# Tuning a nanobody against ferredoxin

The target, ferredoxin: MAYVITERCASTKDASCTRVCPVECIHPTPDEPGYATAEQLYIDPDECIDCDACMEACPVDAIYPERRLPAEFADAAQRNAKYYA

The starting nanobody (VHH): EVQLVESGGGVVQPGGSLRLSCAASGFTSRRYWDYWYRQAAGIERELIASISRSGNTRYVDSVKGRFTISRDNSENTMYLQMNSLRAEDTGLYYCARVERLYGGTYGYGRYWGQGTLVTVSS

Folding the sequences together gives this model.
Amino acid sequence: MAYVITERCASTKDASCTRVCPVECIHPTPDEPGYATAEQLYIDPDECIDCDACMEACPVDAIYPERRLPAEFADAAQRNAKYYA
Amino acid sequence: EVQLVESGGGVVQPGGSLRLSCAASGFTSRRYWDYWYRQAAGIERELIASISRSGNTRYVDSVKGRFTISRDNSENTMYLQMNSLRAEDTGLYYCARVERLYGGTYGYGRYWGQGTLVTVSS
């Protein structure tokens, strides 16, 4: 079970989550070429270890564990996975 | 100055146990995330366990059920209890901390200890 970045991220793209991730599974980072144009940041569900660090770091509460994803963000898990497909 | 110092490494037989400590000093923030990594010869350093700001723990599959990360915030120390050790657990073990920095900017610091050697051999 992975953490999921929701579209609430789109307003800020703060990238604190990329700073705290111990497995670097969150992209694009500010140093990567797609950062400026990406609508939001995305967690790779195959690499995420469920460590909770990204949720704790996010200033806009955009990140949830998939099992507790609010219904208003129901498509977010698929959107994160599709970015890496 | 901020510092992380690991201790507790050594030589142990397969099936044995070791408890590693990571003493943190000089950190002023209460917002930090702590990790244990290990590095075997010729291999990139790998994450093995994490403890989040609120205390949630996670482990990679290769150590799940055998290793336990914990943290004593009053002693500013984190631990890795390693049980049922195997030869493939041999390596240099590092603690790491990511700290949210105060003081106006939204920066983060990532800090590493020097490592403590664990050798599992018969």
């Amino acid at each position: 079970m992975a953490y999921v970045i929701t579209e609430r991220c789109a307003s800020t793209k703060d990238a604190s989550c990329t700073r705290v991730c111990p497995v670097e599974c969150i992209h694009p980072t500010p140093d990567e070429p797609g950062y400026a144009t990406a609508e939001q940041l995305y967690i790779d569900p195959d690499e995420c270890i469920d460590c909770d660090a990204c949720m704790e770091a996010c200033p806009v509460d955009a990140i949830y564990p998939e099992r507790r994803l609010p219904a208003e963000f129901a498509d977010a898990a698929q959107r994160n996975a599709k970015y890496y497909a | 100055e901020v510092q992380l110092v690991e201790s507790g490494g050594g030589v142990v037989q397969p099936g044995g146990s070791l408890r590693l400590s990571c003493a943190a000093s000089g950190f002023t923030s209460r917002r930090y995330w702590d990790y244990w990594y290990r590095q075997a010869a010729g291999i990139e350093r790998e994450l093995i366990a994490s403890i989040s700001r609120s205390g949630n723990t996670r482990y990679v599959d290769s150590v799940k059920g055998r290793f336990t990360i914990s943290r004593d915030n009053s002693e500013n120390t984190m631990y890795l209890q390693m049980n049922s050790l195997r030869a493939e657990d041999t390596g240099l073990y590092y603690c790491a901390r990511v700290e949210r920095l105060y003081g106006g900017t939204y920066g983060y610091g990532r800090y590493w200890g020097q490592g403590t050697l664990v050798t599992v051999s018969s």

The site on ferredoxin combines a hydrophobic patch around Val20 and Pro22 with an acidic stretch containing Asp50, Asp52 and Glu56. The binder covers it with its three variable loops, CDR1, CDR2 and CDR3, and part of its framework. Numbering is sequential along each chain and follows no antibody scheme. All structures and binding changes here are a computer model's predictions, not observations.

## Trp33Tyr

Problem: What happens when a smaller aromatic replaces the binder's Trp33, in CDR1?

Solution: Predicted affinity is far lower, so the start remains the running best. Trp33 lies against target Val20, Ala53, Glu56 and Ala57 and hydrogen-bonds to Glu56. The variant cannot be placed reliably, leaving tyrosine's contacts unknown.

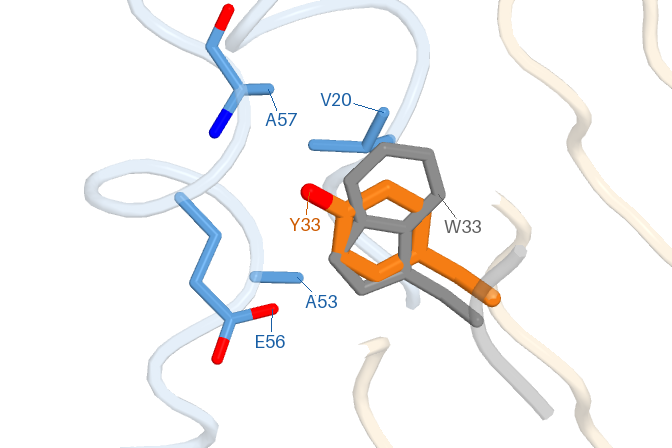
Trp33Tyr, with the old side chain gray, the new one orange, and target Val20, Ala53, Glu56 and Ala57 blue. Throughout, dashed lines are the polar contacts of just the one model drawn; only those that persist from model to model count as bonds in the text.

## Arg53Ser

Problem: How does a small, neutral serine compare with Arg53 in CDR2?

Solution: The variant is predicted to bind better and becomes the running best. Serine keeps the hydrogen bond from its own backbone to target Glu56 but loses arginine's packing there and its bond to Glu56's backbone. Binder Arg31 takes over that bond, binder Thr105 meets target Ala15 and Arg19, and binder Trp33 eases off Glu56. The smaller residue may let neighbouring loops settle more favorably.

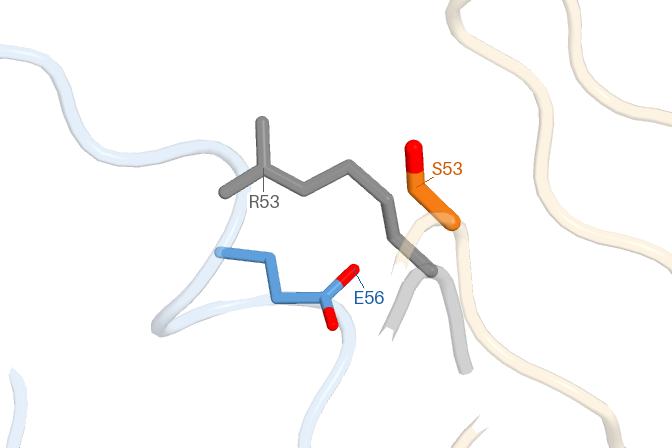
Arg53Ser beside target Glu56.

## Ser50Thr

Problem: What does an extra methyl group do at Ser50 in CDR2?

Solution: Predicted affinity is higher, and the mutation is carried forward. Serine only grazes target Cys51, whereas threonine rests against target Pro22. The methyl probably fills space beside the nonpolar proline ring.

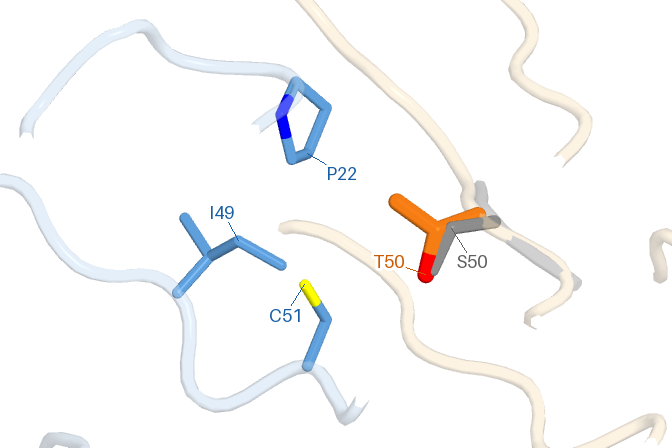
Ser50Thr with target Pro22, Ile49 and Cys51.

## Tyr108Glu

Problem: What if Tyr108 in CDR3 becomes a negatively charged glutamate?

Solution: This is expected to reduce affinity sharply, so tyrosine stays. It lies across target Ser16, Arg19 and Val20 and hydrogen-bonds to Ser16. The variant yields no dependable complex, but any attraction to Arg19 seems a poor substitute for the ring.

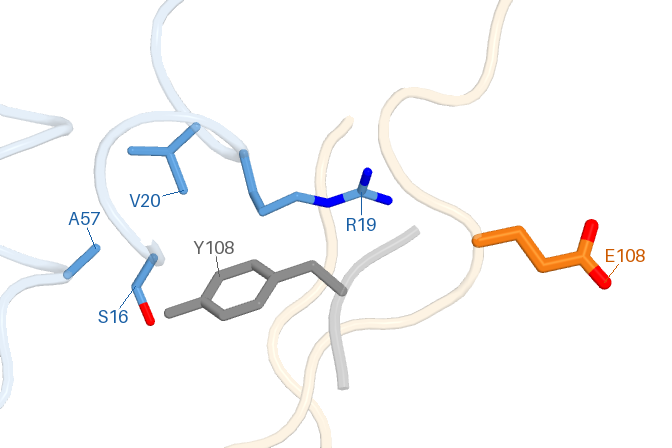
Tyr108Glu overlaid on the earlier design's pose, with target Ser16, Arg19 and Val20.

## Arg58Ile

Problem: How does branched, nonpolar isoleucine fare in place of Arg58 in CDR2?

Solution: The variant is predicted to bind worse and is set aside. Arginine lies along target Asp50 and Cys51 and bonds to Asp50's backbone, though it sits near the like-charged target Arg67. Isoleucine keeps the packing, adds target Ile49 and removes both charge and bond. These mixed changes do not by themselves explain the result.

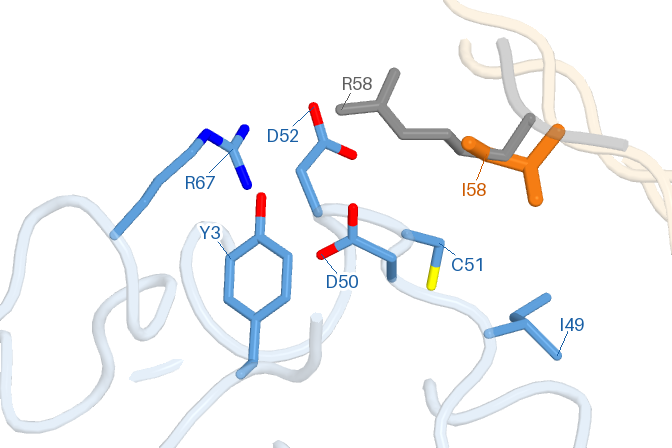
Arg58Ile with target Ile49, Asp50, Cys51 and Arg67.

## Tyr108Thr

Problem: What follows when Tyr108 in CDR3 becomes threonine, which also carries a hydroxyl?

Solution: Predicted affinity is much lower, and the running best stands. Threonine scarcely reaches target Ser16 and Arg19, losing the hydrogen bond and the Val20 contact. Elsewhere, new bonds to target Glu56 and Ala57 accompany lost packing on Ile49, Asp52 and Arg19. Both replacements suggest that this position needs the ring's reach and breadth.

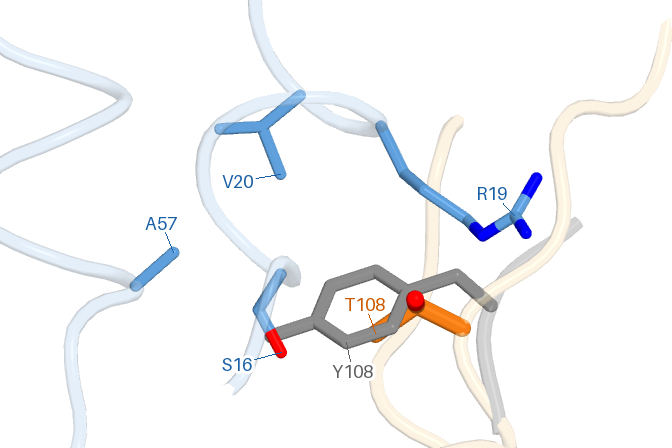
Tyr108Thr with target Ser16, Arg19 and Val20.

## Trp33Tyr with Ser53 and Thr50

Problem: How does Trp33Tyr behave now that CDR2 has changed?

Solution: Again the variant is predicted to bind far worse, and it is dropped. This time tyrosine can be placed, against target Val20, Ala53 and Glu56, but it misses Ala57 and the hydrogen bond to Glu56. Tryptophan's larger ring and its NH group apparently serve both the nonpolar surface and the acid.

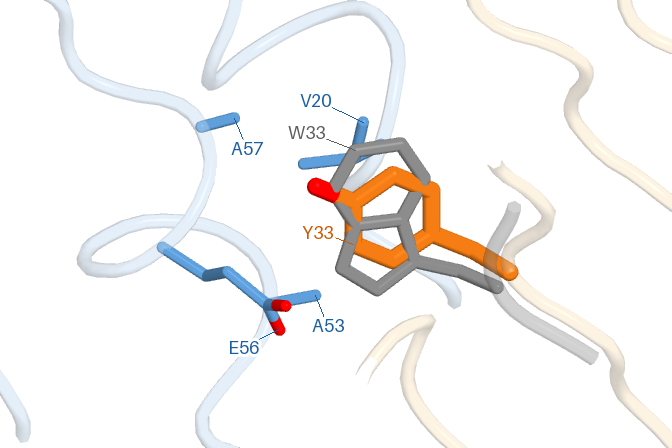
Trp33Tyr with target Val20, Ala53, Glu56 and Ala57.

## Trp33Leu

Problem: What about leucine, hydrophobic but not aromatic, for Trp33?

Solution: A large reduction in affinity is expected, so tryptophan remains. No trustworthy pose emerges. Leucine cannot offer a side-chain hydrogen bond to target Glu56 and is probably too small to span Val20, Ala53 and Ala57.

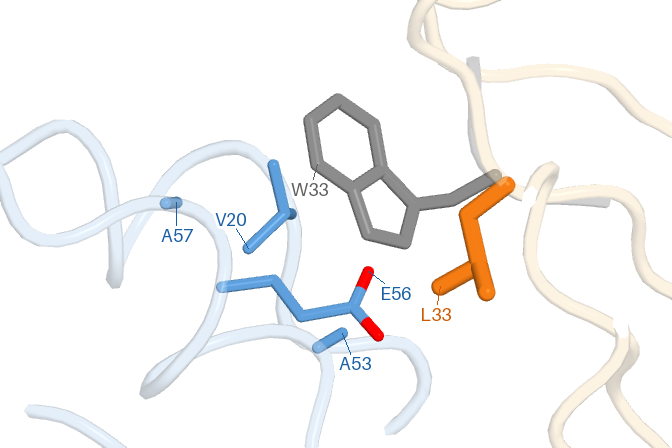
Trp33Leu with target Val20, Ala53, Glu56 and Ala57.

## Arg58Met

Problem: How does unbranched, neutral methionine compare with Arg58 in CDR2?

Solution: Predicted affinity is about the same, and the running best keeps arginine. Methionine contacts target Ile49 and Cys51 without bonding to Asp50, so that bond appears dispensable. Set against isoleucine, this suggests a preference for a long, flexible side chain.

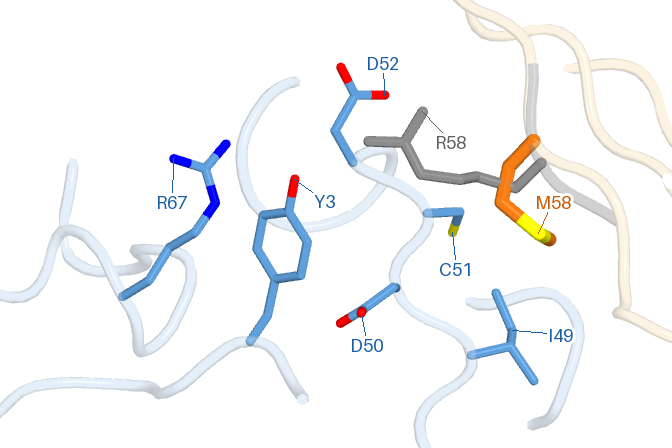
Arg58Met with target Ile49, Asp50, Cys51 and Arg67.

## Gly104Arg

Problem: What happens when Gly104 in CDR3 gains a long, positive side chain?

Solution: Predicted affinity is lower, so glycine stays. Glycine just brushes target Asp14, and arginine finds no lasting partner despite that nearby acid. The neighbouring binder Thr105 also loses its contact with target Arg19, which hints at a shifted loop.

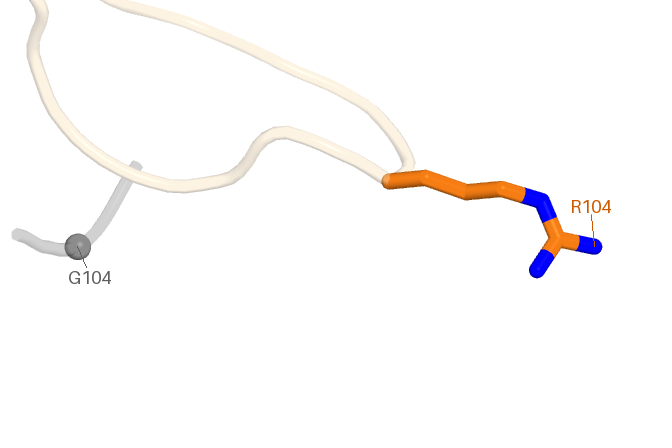
Gly104Arg, with the old binder overlaid on the new pose and no target residue near enough to draw.

## Gly104Asn

Problem: And if Gly104 becomes a compact, uncharged asparagine?

Solution: This too is expected to reduce affinity and is not kept. Asparagine makes no stable target contact, and binder Thr105 again leaves target Arg19. Since such different side chains act alike, the loop may depend on glycine's backbone freedom.

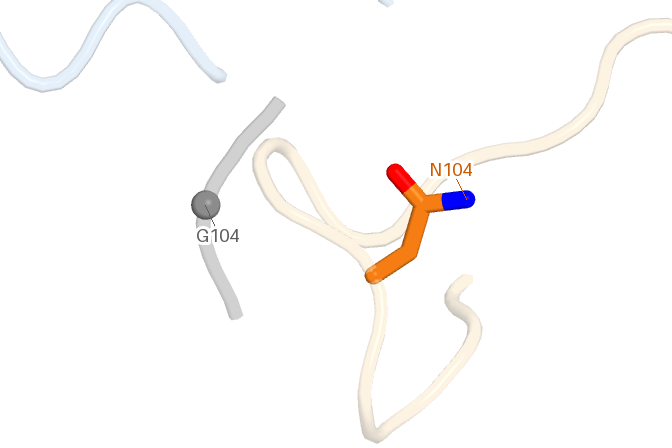
Gly104Asn, with the old binder overlaid on the new pose and no target residue in range.

## Thr105Phe

Problem: What does an aromatic ring do in place of Thr105 in CDR3?

Solution: The mutation is expected to enhance affinity and joins the running best. Threonine at this stage rests only on target Arg19. Phenylalanine also reaches Ala15, Thr29, Pro30 and Asp31, and its backbone hydrogen-bonds to Arg19. The ring plausibly helps by burying more of the target's surface.

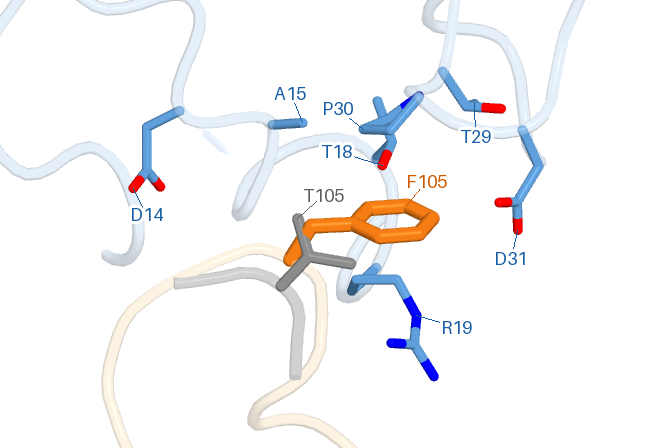
Thr105Phe with target Ala15, Arg19, Thr29, Pro30 and Asp31.

## Tyr106His

Problem: How does histidine's smaller ring compare with Tyr106 in CDR3?

Solution: Predicted affinity is essentially unchanged, and tyrosine is retained. Tyrosine only skims target Arg19, Pro30 and Asp31, and histidine only Arg19. Although binder Phe105 loses touch with target Thr29, position 106 looks peripheral.

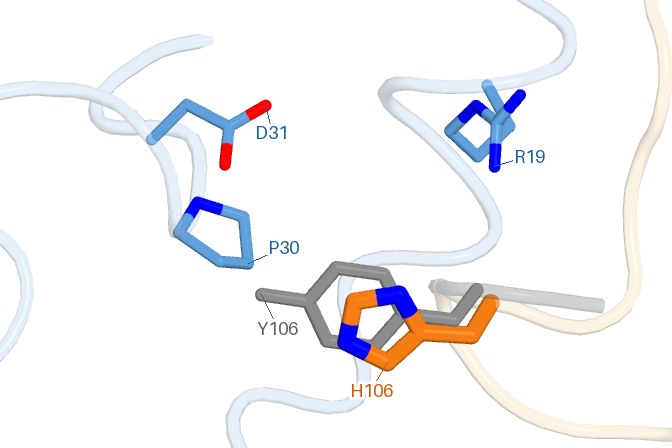
Tyr106His with target Arg19, Pro30 and Asp31.

## Tyr35Ile

Problem: What if Tyr35 in CDR1 becomes an aliphatic isoleucine?

Solution: The variant is predicted to bind much worse and is discarded. Tyrosine leans on target Pro22 and hydrogen-bonds to the backbone of Val20. The variant has no reliable placement, but a shorter side chain without a hydroxyl presumably cannot do both jobs.

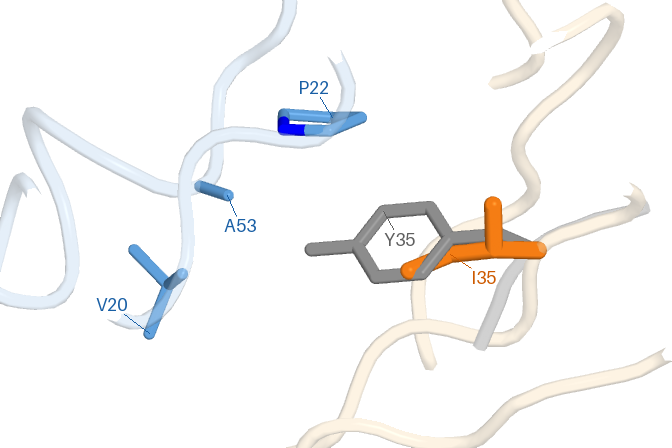
Tyr35Ile with target Val20, Pro22 and Ala53.

## Arg110Asn

Problem: What comes of shortening Arg110 in CDR3 to a neutral asparagine?

Solution: Predicted affinity is far lower, so arginine stays. It hydrogen-bonds to the target backbone at Arg19 and Cys21. Asparagine can also donate hydrogen bonds but may lack the reach, though its modelled complex is too uncertain to tell.

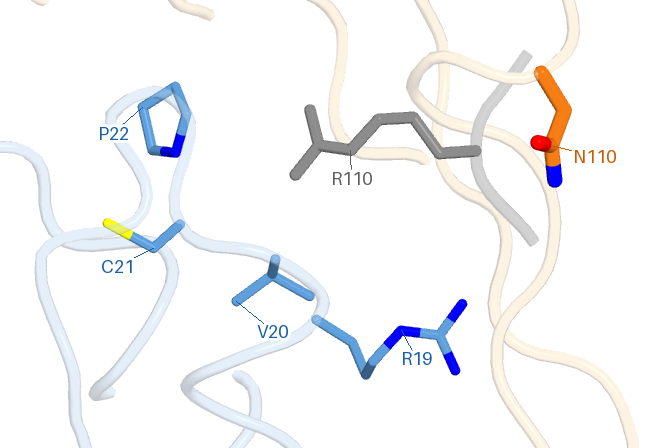
Arg110Asn overlaid on the earlier design's pose, with target Arg19, Val20, Cys21 and Pro22.

## Phe105Gly

Problem: What happens when Phe105 in CDR3 becomes glycine, with no side chain?

Solution: This is expected to reduce affinity, and phenylalanine is kept. Glycine preserves the backbone hydrogen bond to target Arg19 but none of the ring's packing, which suggests that the packing is what makes phenylalanine valuable.

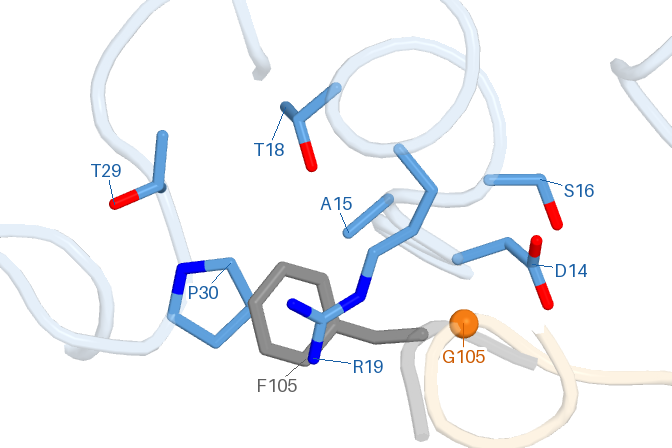
Phe105Gly with target Ala15, Arg19, Thr29 and Pro30.

## What the predictions favor

The best design overall carries Ser50Thr, Arg53Ser and Thr105Phe: EVQLVESGGGVVQPGGSLRLSCAASGFTSRRYWDYWYRQAAGIERELIATISSSGNTRYVDSVKGRFTISRDNSENTMYLQMNSLRAEDTGLYYCARVERLYGGFYGYGRYWGQGTLVTVSS

It is predicted to bind far better than the start, with moderate confidence in the modelled interface.

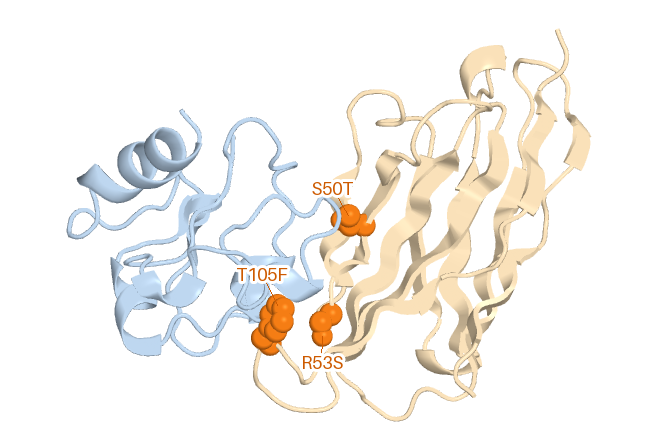
The final complex, with the target pale blue, the binder pale orange and the mutated side chains as orange spheres.

The predictions favor aromatic binder residues around the target's Arg19, Val20 and Pro22. Trp33, Tyr35 and Tyr108 each combine broad packing with a hydrogen bond, while the long Arg110 reaches the target backbone. Every replacement tried at these positions carries a large predicted cost, so avoid shrinking them.

Around that core, the binder does best with threonine at 50 against the target's proline, a small serine at 53, and phenylalanine at 105 reaching the target's Thr29 to Asp31 loop. Glycine is preferred at 104. Position 58 accepts long, flexible arginine or methionine more readily than branched isoleucine, and 106 tolerates histidine. Avoid choosing residues by charge alone: arginine at 53 or 104 and glutamate at 108 all look complementary to nearby target charges, yet the predictions prefer a neutral residue at each.